Student: The target is a bacterial DUF6968 domain-containing protein: MDDPIATMEMMAVHPDGTRAPLIVEIGKPYSVDTEEWACPVSLKPLYPRLPDQHGVDSMQALCLALSLVFDLLSNFKEKGGALQYEEGEEFSINSYGFGRFKPIIQDDPTDE

The starting nanobody is: QVQLQESGGGLVQAGGSLRLSCAASGSFDEMIYVGWYRQAPGKQRELVAHSFGDYGPYYADSVKGRFTISRDNAKNTVYLQMNSLKPEDTAVYYCNAILDDTAAFNDAYWGQGTQVTVSS

Tutor: Every structure and binding outcome here is a computational prediction, and none comes from an assay.

Student: What happens with D54A in CDR2 and A108L in CDR3?

Tutor: The pair is computed to be favorable and becomes the template, the design that further mutations build on. A108 only grazes target R49 and P51, whereas the larger leucine packs against both and hydrogen-bonds to R49 through its backbone. Binder N106 gains contact with target Y47, while F105 and D107 give up some contacts. Position 54 has no stable contact either way, so leucine is the likelier contributor, though it isn't tested alone.

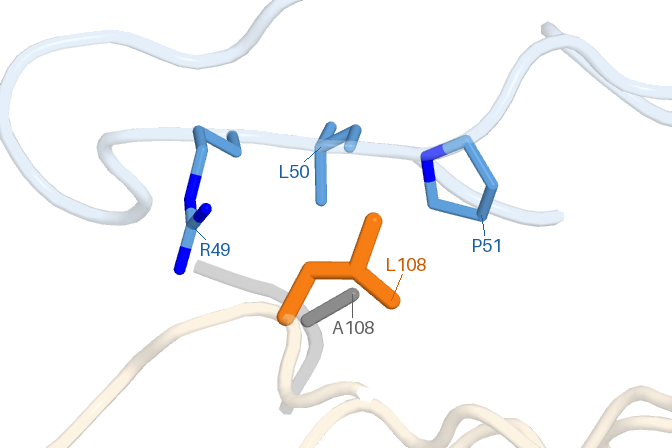
A108L beside target R49, L50 and P51, with the old side chain gray, the new one orange and target residues blue. Throughout, dashed lines are the polar contacts of just the one model drawn; the text counts only contacts that most of the models share.

Student: And Y55R with Y58F, both in CDR2?

Tutor: They are predicted to destabilize the complex, so the template stays. Arginine turns the hydrogen bond to target D71 into a salt bridge but leaves target L64. F58 keeps the tyrosine's contacts, while binder H50 loses its hydrogen bond to target H54. The new charge pair apparently cannot cover the losses.

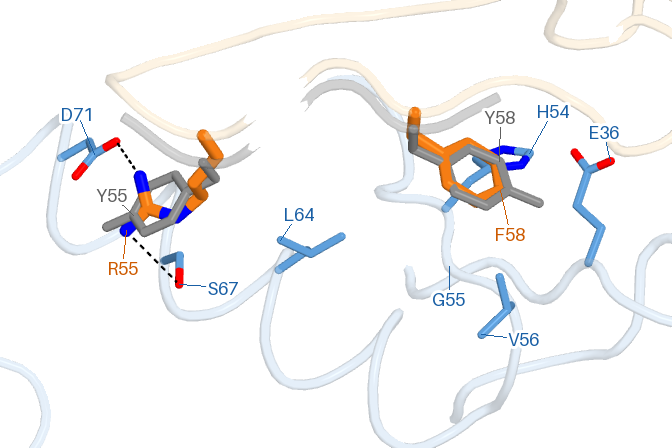
Y55R and Y58F with target H54, V56, L64, S67 and D71.

Student: What about Y55H with D107I in CDR3?

Tutor: This variant is computed to be strongly unfavorable. In the template, Y55 lies against target L64 and S67, and D107 forms a salt bridge with target R49, which isoleucine cannot do. The variant has no reliable binding model, so its new contacts are unknown.

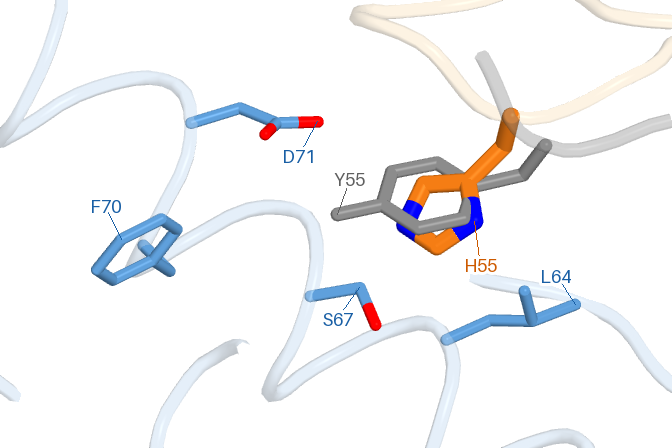
Y55H near target L64, S67, F70 and D71.

Student: Suppose those positions get Y55F and D107K?

Tutor: That is predicted to destabilize the complex greatly. Phenylalanine lacks the hydroxyl that bonds to target D71 and retains only target S67. Lysine puts a positive charge where aspartate pairs with target R49, and binder L108 loses its hydrogen bond to that arginine too. Either mutation could be costly.

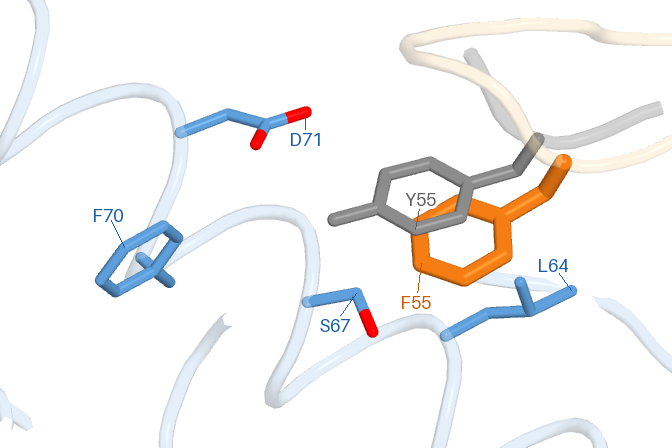
Y55F beside target L64, S67 and D71.

Student: How do Y33K in CDR1 and Y58N fare?

Tutor: They are computed to be very unfavorable. They remove the aromatic rings resting on target P51 and on the target's H54 to V56 stretch, respectively. Lost packing is a plausible cause, but this variant cannot be placed with confidence.

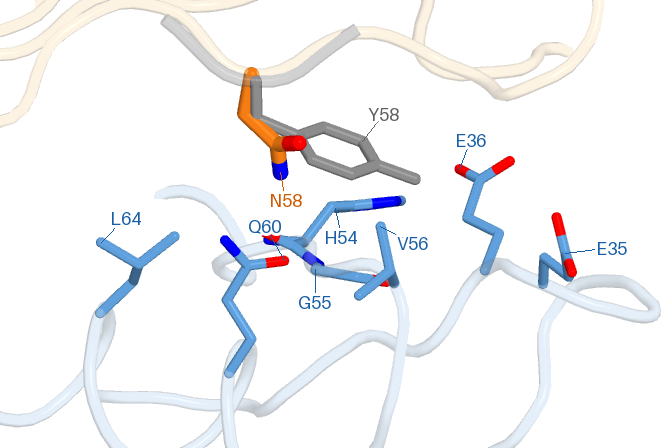
Y58N laid onto the template's pose, near target H54, G55 and V56.

Student: What do D101E and L108G do in CDR3?

Tutor: Together they are predicted to destabilize the complex severely, and the binding geometry becomes uncertain. D101 has no persistent contact to lose. Glycine, however, removes the side chain covering target R49 and P51 and may loosen the loop, making it the likelier cause.

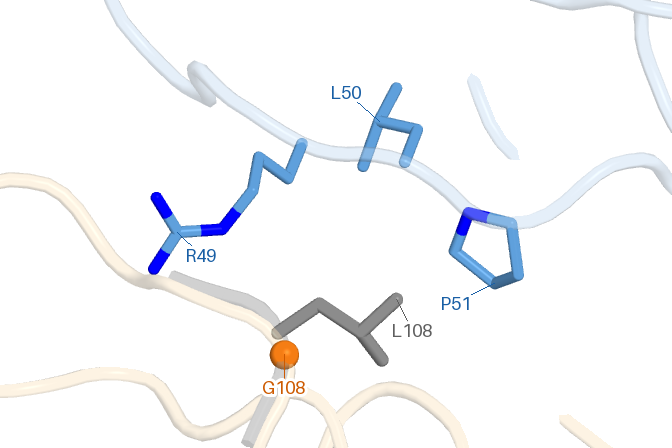
L108G next to target R49, L50 and P51.

Student: And D29G in CDR1 with N96S in CDR3?

Tutor: That combination is computed to be highly unfavorable. Glycine abolishes the salt bridge and packing with K79, on a target helix. Neither residue at binder position 96 holds a target contact, though nearby I98 leaves target L68, so an indirect effect is possible.

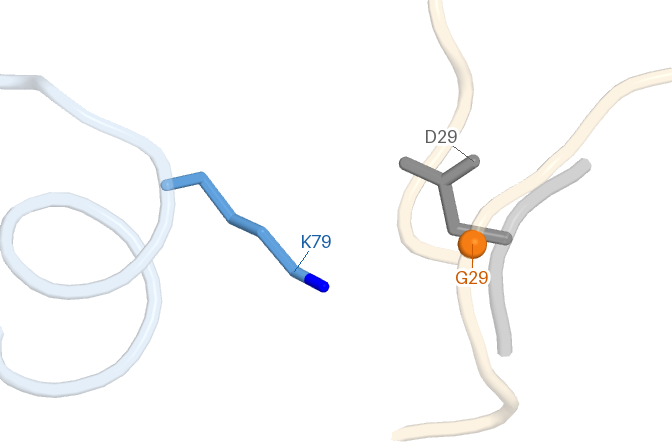
D29G with target K79.

Student: What comes of F52I in CDR2 plus D107G?

Tutor: The variant is predicted to destabilize the complex. Isoleucine keeps target L64 and L68 but trades target S67 for Q53, and binder Y55 slips off L64. Glycine gives up the packing on target P48 and the salt bridge to target R49. Two patches change, so the cost cannot be assigned to one.

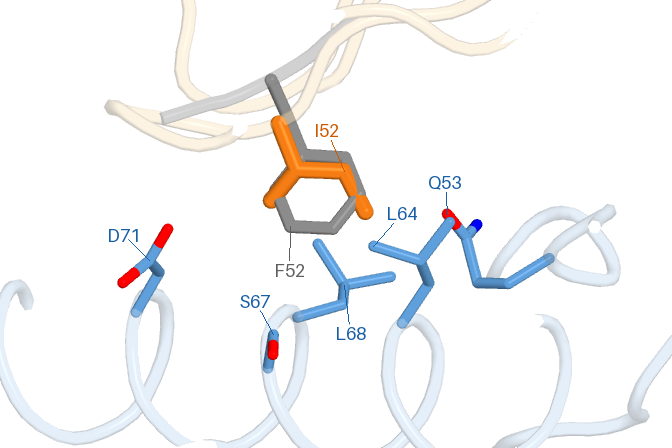
F52I among target Q53, L64, S67 and L68.

Student: How about D29Q and D107L?

Tutor: These are computed to be markedly unfavorable. Glutamine still hydrogen-bonds to target K79, and leucine finds target Y47, but both salt bridges disappear, along with the bond from binder L108 to target R49. Neutral contacts seem a poor substitute beside these basic residues.

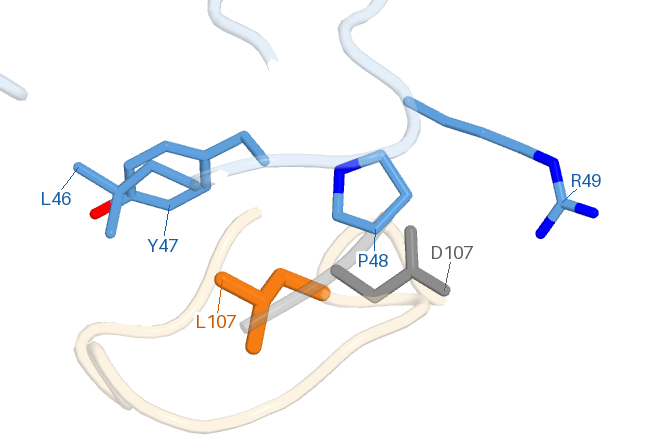
D107L along the target loop from L46 to R49.

Student: And the CDR3 neighbors N106D and D107P?

Tutor: They are predicted to destabilize the complex substantially. Position 106 leaves target Y47 and only brushes target P48 and R49. Proline takes over the Y47 contact but cannot pair with R49, and binder L108 loses its hydrogen bond there. An acid one position earlier apparently cannot stand in, at least beside a rigid proline.

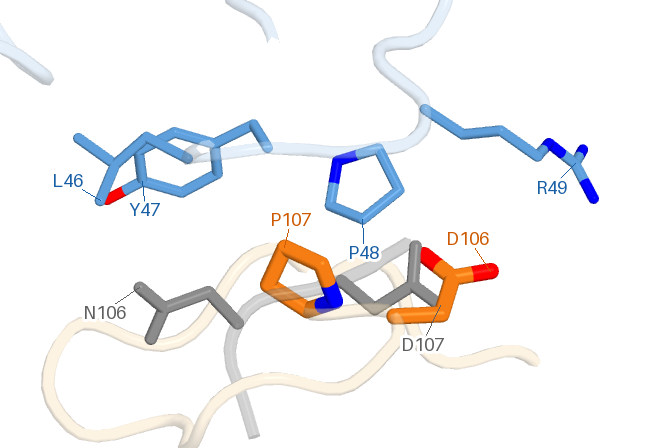
N106D and D107P beside target L46, Y47, P48 and R49.

Student: What if F52I comes with I98L in CDR3?

Tutor: The result is computed to be unfavorable. Position 52 again loses target S67, and binder Y55 again loses target L64. L98 keeps target L50, P51 and L68 but misses Y47. Both mutations stay hydrophobic, which suggests that shape matters here.

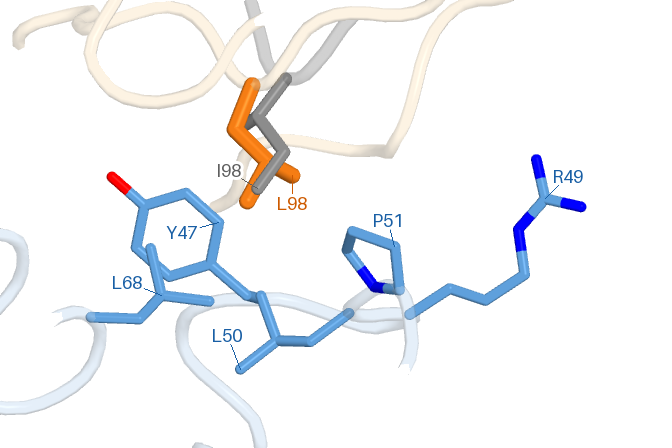
I98L among target Y47, L50, P51 and L68.

Student: What do Y58V and D101I give?

Tutor: They are predicted to stabilize the complex, and this variant becomes the template. Valine keeps target H54 while releasing G55 and V56, and I101 just reaches target K79. Binder framework residue D61 now hydrogen-bonds to the backbone of target E35 and touches target D33, despite the like charges. A smaller residue at 58 may let the framework settle closer, but the contacts don't clearly explain the gain.

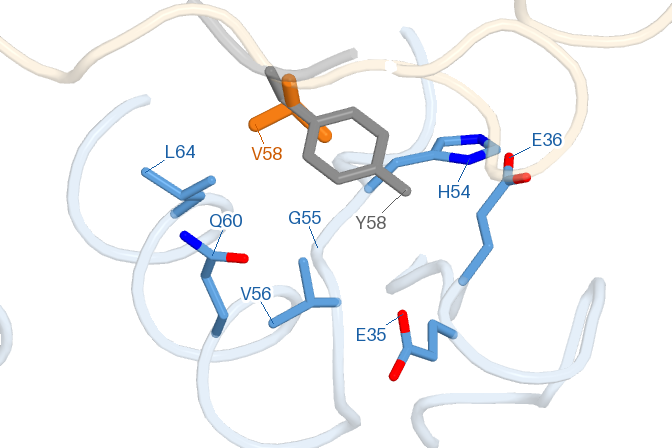
Y58V near target E35, E36, H54, G55 and V56.

Student: And G53S in CDR2 with V58Y?

Tutor: That pairing is computed to be unfavorable. Serine hydrogen-bonds to target D71, which glycine hardly meets, and tyrosine recovers target G55 and V56. Yet binder D61 loses its new contacts with target D33 and E35. This fits a benefit from valine, though serine may carry its own cost.

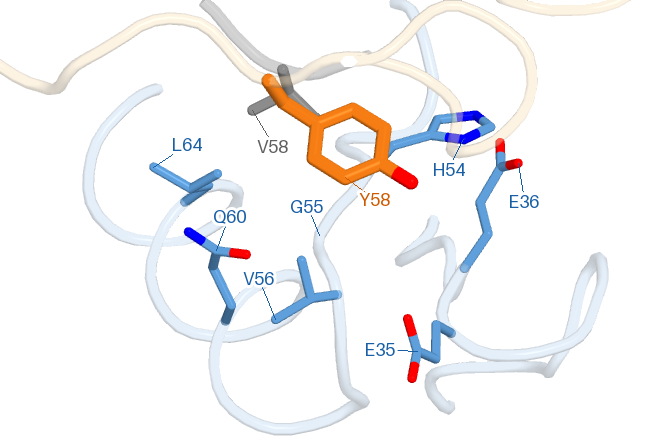
V58Y beside target E35, H54, G55 and V56.

Student: How does D29E with L108N turn out?

Tutor: It is predicted to destabilize the complex sharply, and no trustworthy pose emerges. Glutamate preserves the charge that pairs with target K79, albeit on a longer arm. Polar asparagine probably suits target P51 and the aliphatic part of R49 less well than leucine does.

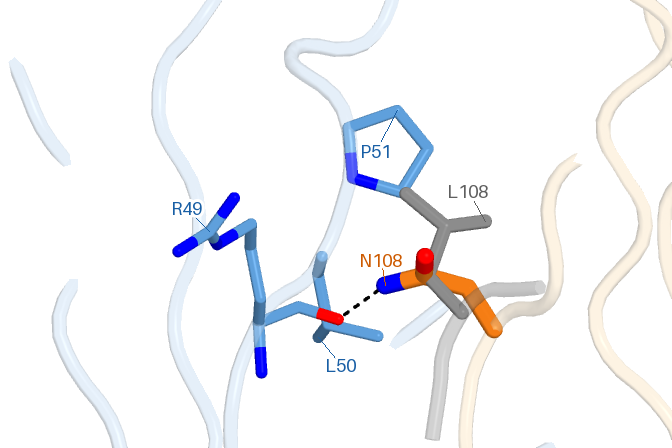
L108N with target R49, L50 and P51.

Student: What about combining F52I and V58Y?

Tutor: This is computed to be strongly unfavorable. Isoleucine exchanges target S67 for Q53, and binder Y55 loses target L64. Tyrosine spreads over more surface than valine, but binder D61 leaves target D33. Every variant with I52 fares worse, which points toward the aromatic ring, although the mutation never appears alone.

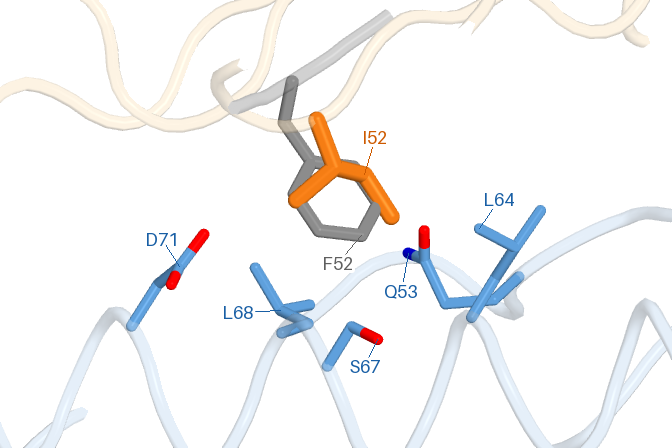
F52I near target Q53, L64, S67 and L68.

Student: And Y33S with A104F in CDR3?

Tutor: The two are predicted to destabilize the complex greatly. Serine removes the ring lying on target P51, while phenylalanine adds bulk where alanine skims target H14 and L46. Without a dependable structure, lost packing and crowding both remain guesses.

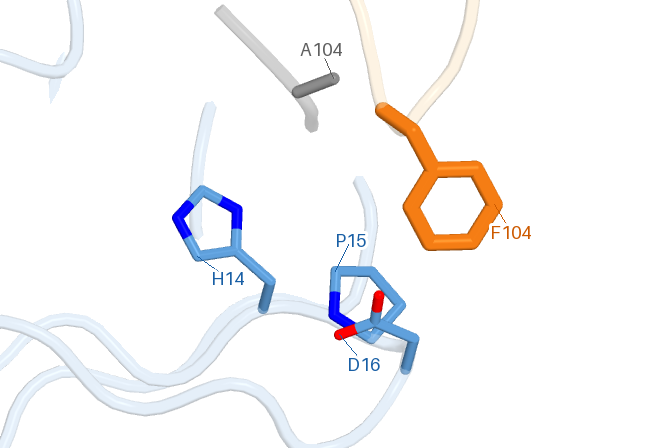
A104F laid onto the template's pose, beside target H14, P15 and D16.

Student: What happens with G56A in CDR2 and A103L in CDR3?

Tutor: The change is computed to be roughly neutral, so the template is kept. Position 56 has no lasting contact in either form. L103 still packs against target P15 and F76 but loses target K79 and the backbone hydrogen bond to target H14. Its larger surface may offset those losses.

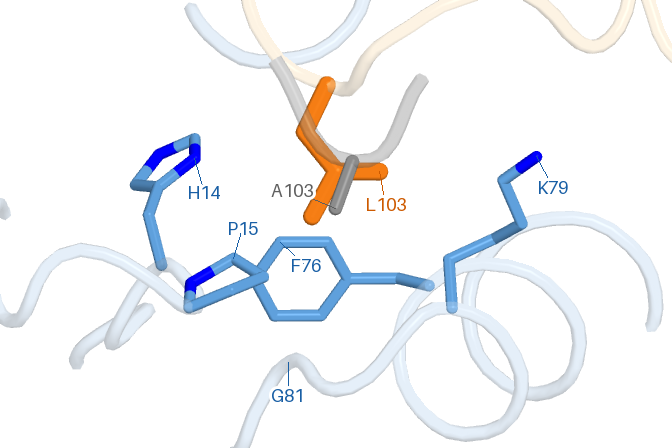
A103L among target H14, P15, F76 and K79.

Student: How do F52Y and V58Q compare?

Tutor: They are predicted to destabilize the complex. Tyrosine keeps the ring's packing and adds a hydrogen bond to the backbone of target L64. Glutamine keeps target H54 and also reaches L64. Binder A103 loses target K79, but otherwise the contacts offer little explanation. Burying polar groups may cost more than it returns.

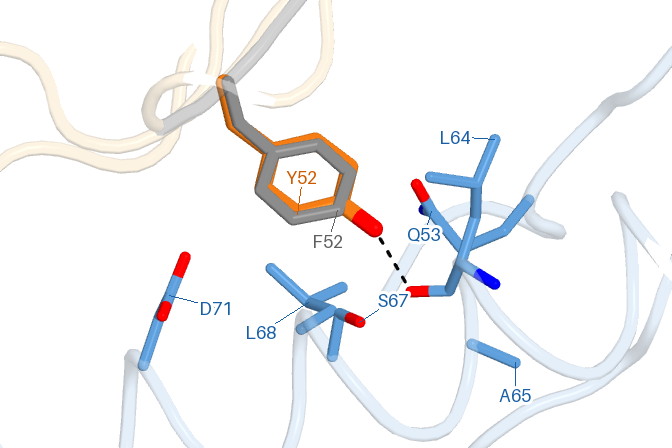
F52Y beside target L64, A65, S67 and L68.

Student: And F52L with Y55Q?

Tutor: This variant is computed to be unfavorable. L52 loses target L64, Q55 loses target S67, and binder D100 no longer hydrogen-bonds to target N75. The two aromatic rings seem to cover this helix better than their replacements.

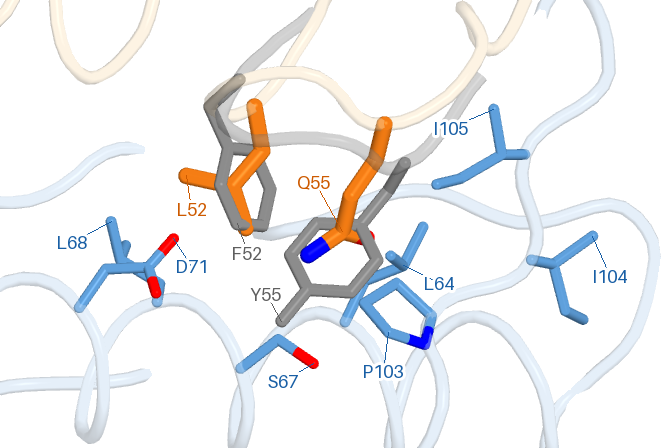
F52L and Y55Q near target L64, S67, L68 and D71.

Student: Which design comes out best overall?

Tutor: The template carrying D54A, Y58V, D101I and A108L. It is computed to be far more favorable than the start, with a confidently modelled interface. Its sequence is: QVQLQESGGGLVQAGGSLRLSCAASGSFDEMIYVGWYRQAPGKQRELVAHSFGAYGPVYADSVKGRFTISRDNAKNTVYLQMNSLKPEDTAVYYCNAILDITAAFNDLYWGQGTQVTVSS

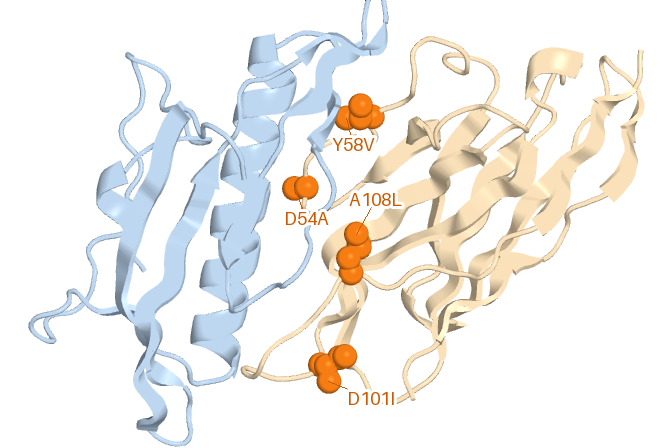
The whole final complex, with the target pale blue, the binder pale orange and side chains that differ from the start as orange spheres.

Student: So what does this target want from a binder?

Tutor: The mutations come in pairs, so lessons about single positions are inferences. The predictions favor aspartates at binder positions 29 and 107, facing target K79 and R49, and a hydrophobic leucine at 108 against target R49 and P51. They favor aromatic rings at 33, over target P51, and at 52 and 55, along the target helix bearing L64 and S67. At 58 they lean toward compact valine on target H54, here accompanied by I101.

They disfavor removing those salt bridges, making 108 tiny or polar, and replacing the rings with aliphatic or polar side chains. Extra hydrogen bonds or broader contact do not by themselves improve predicted binding.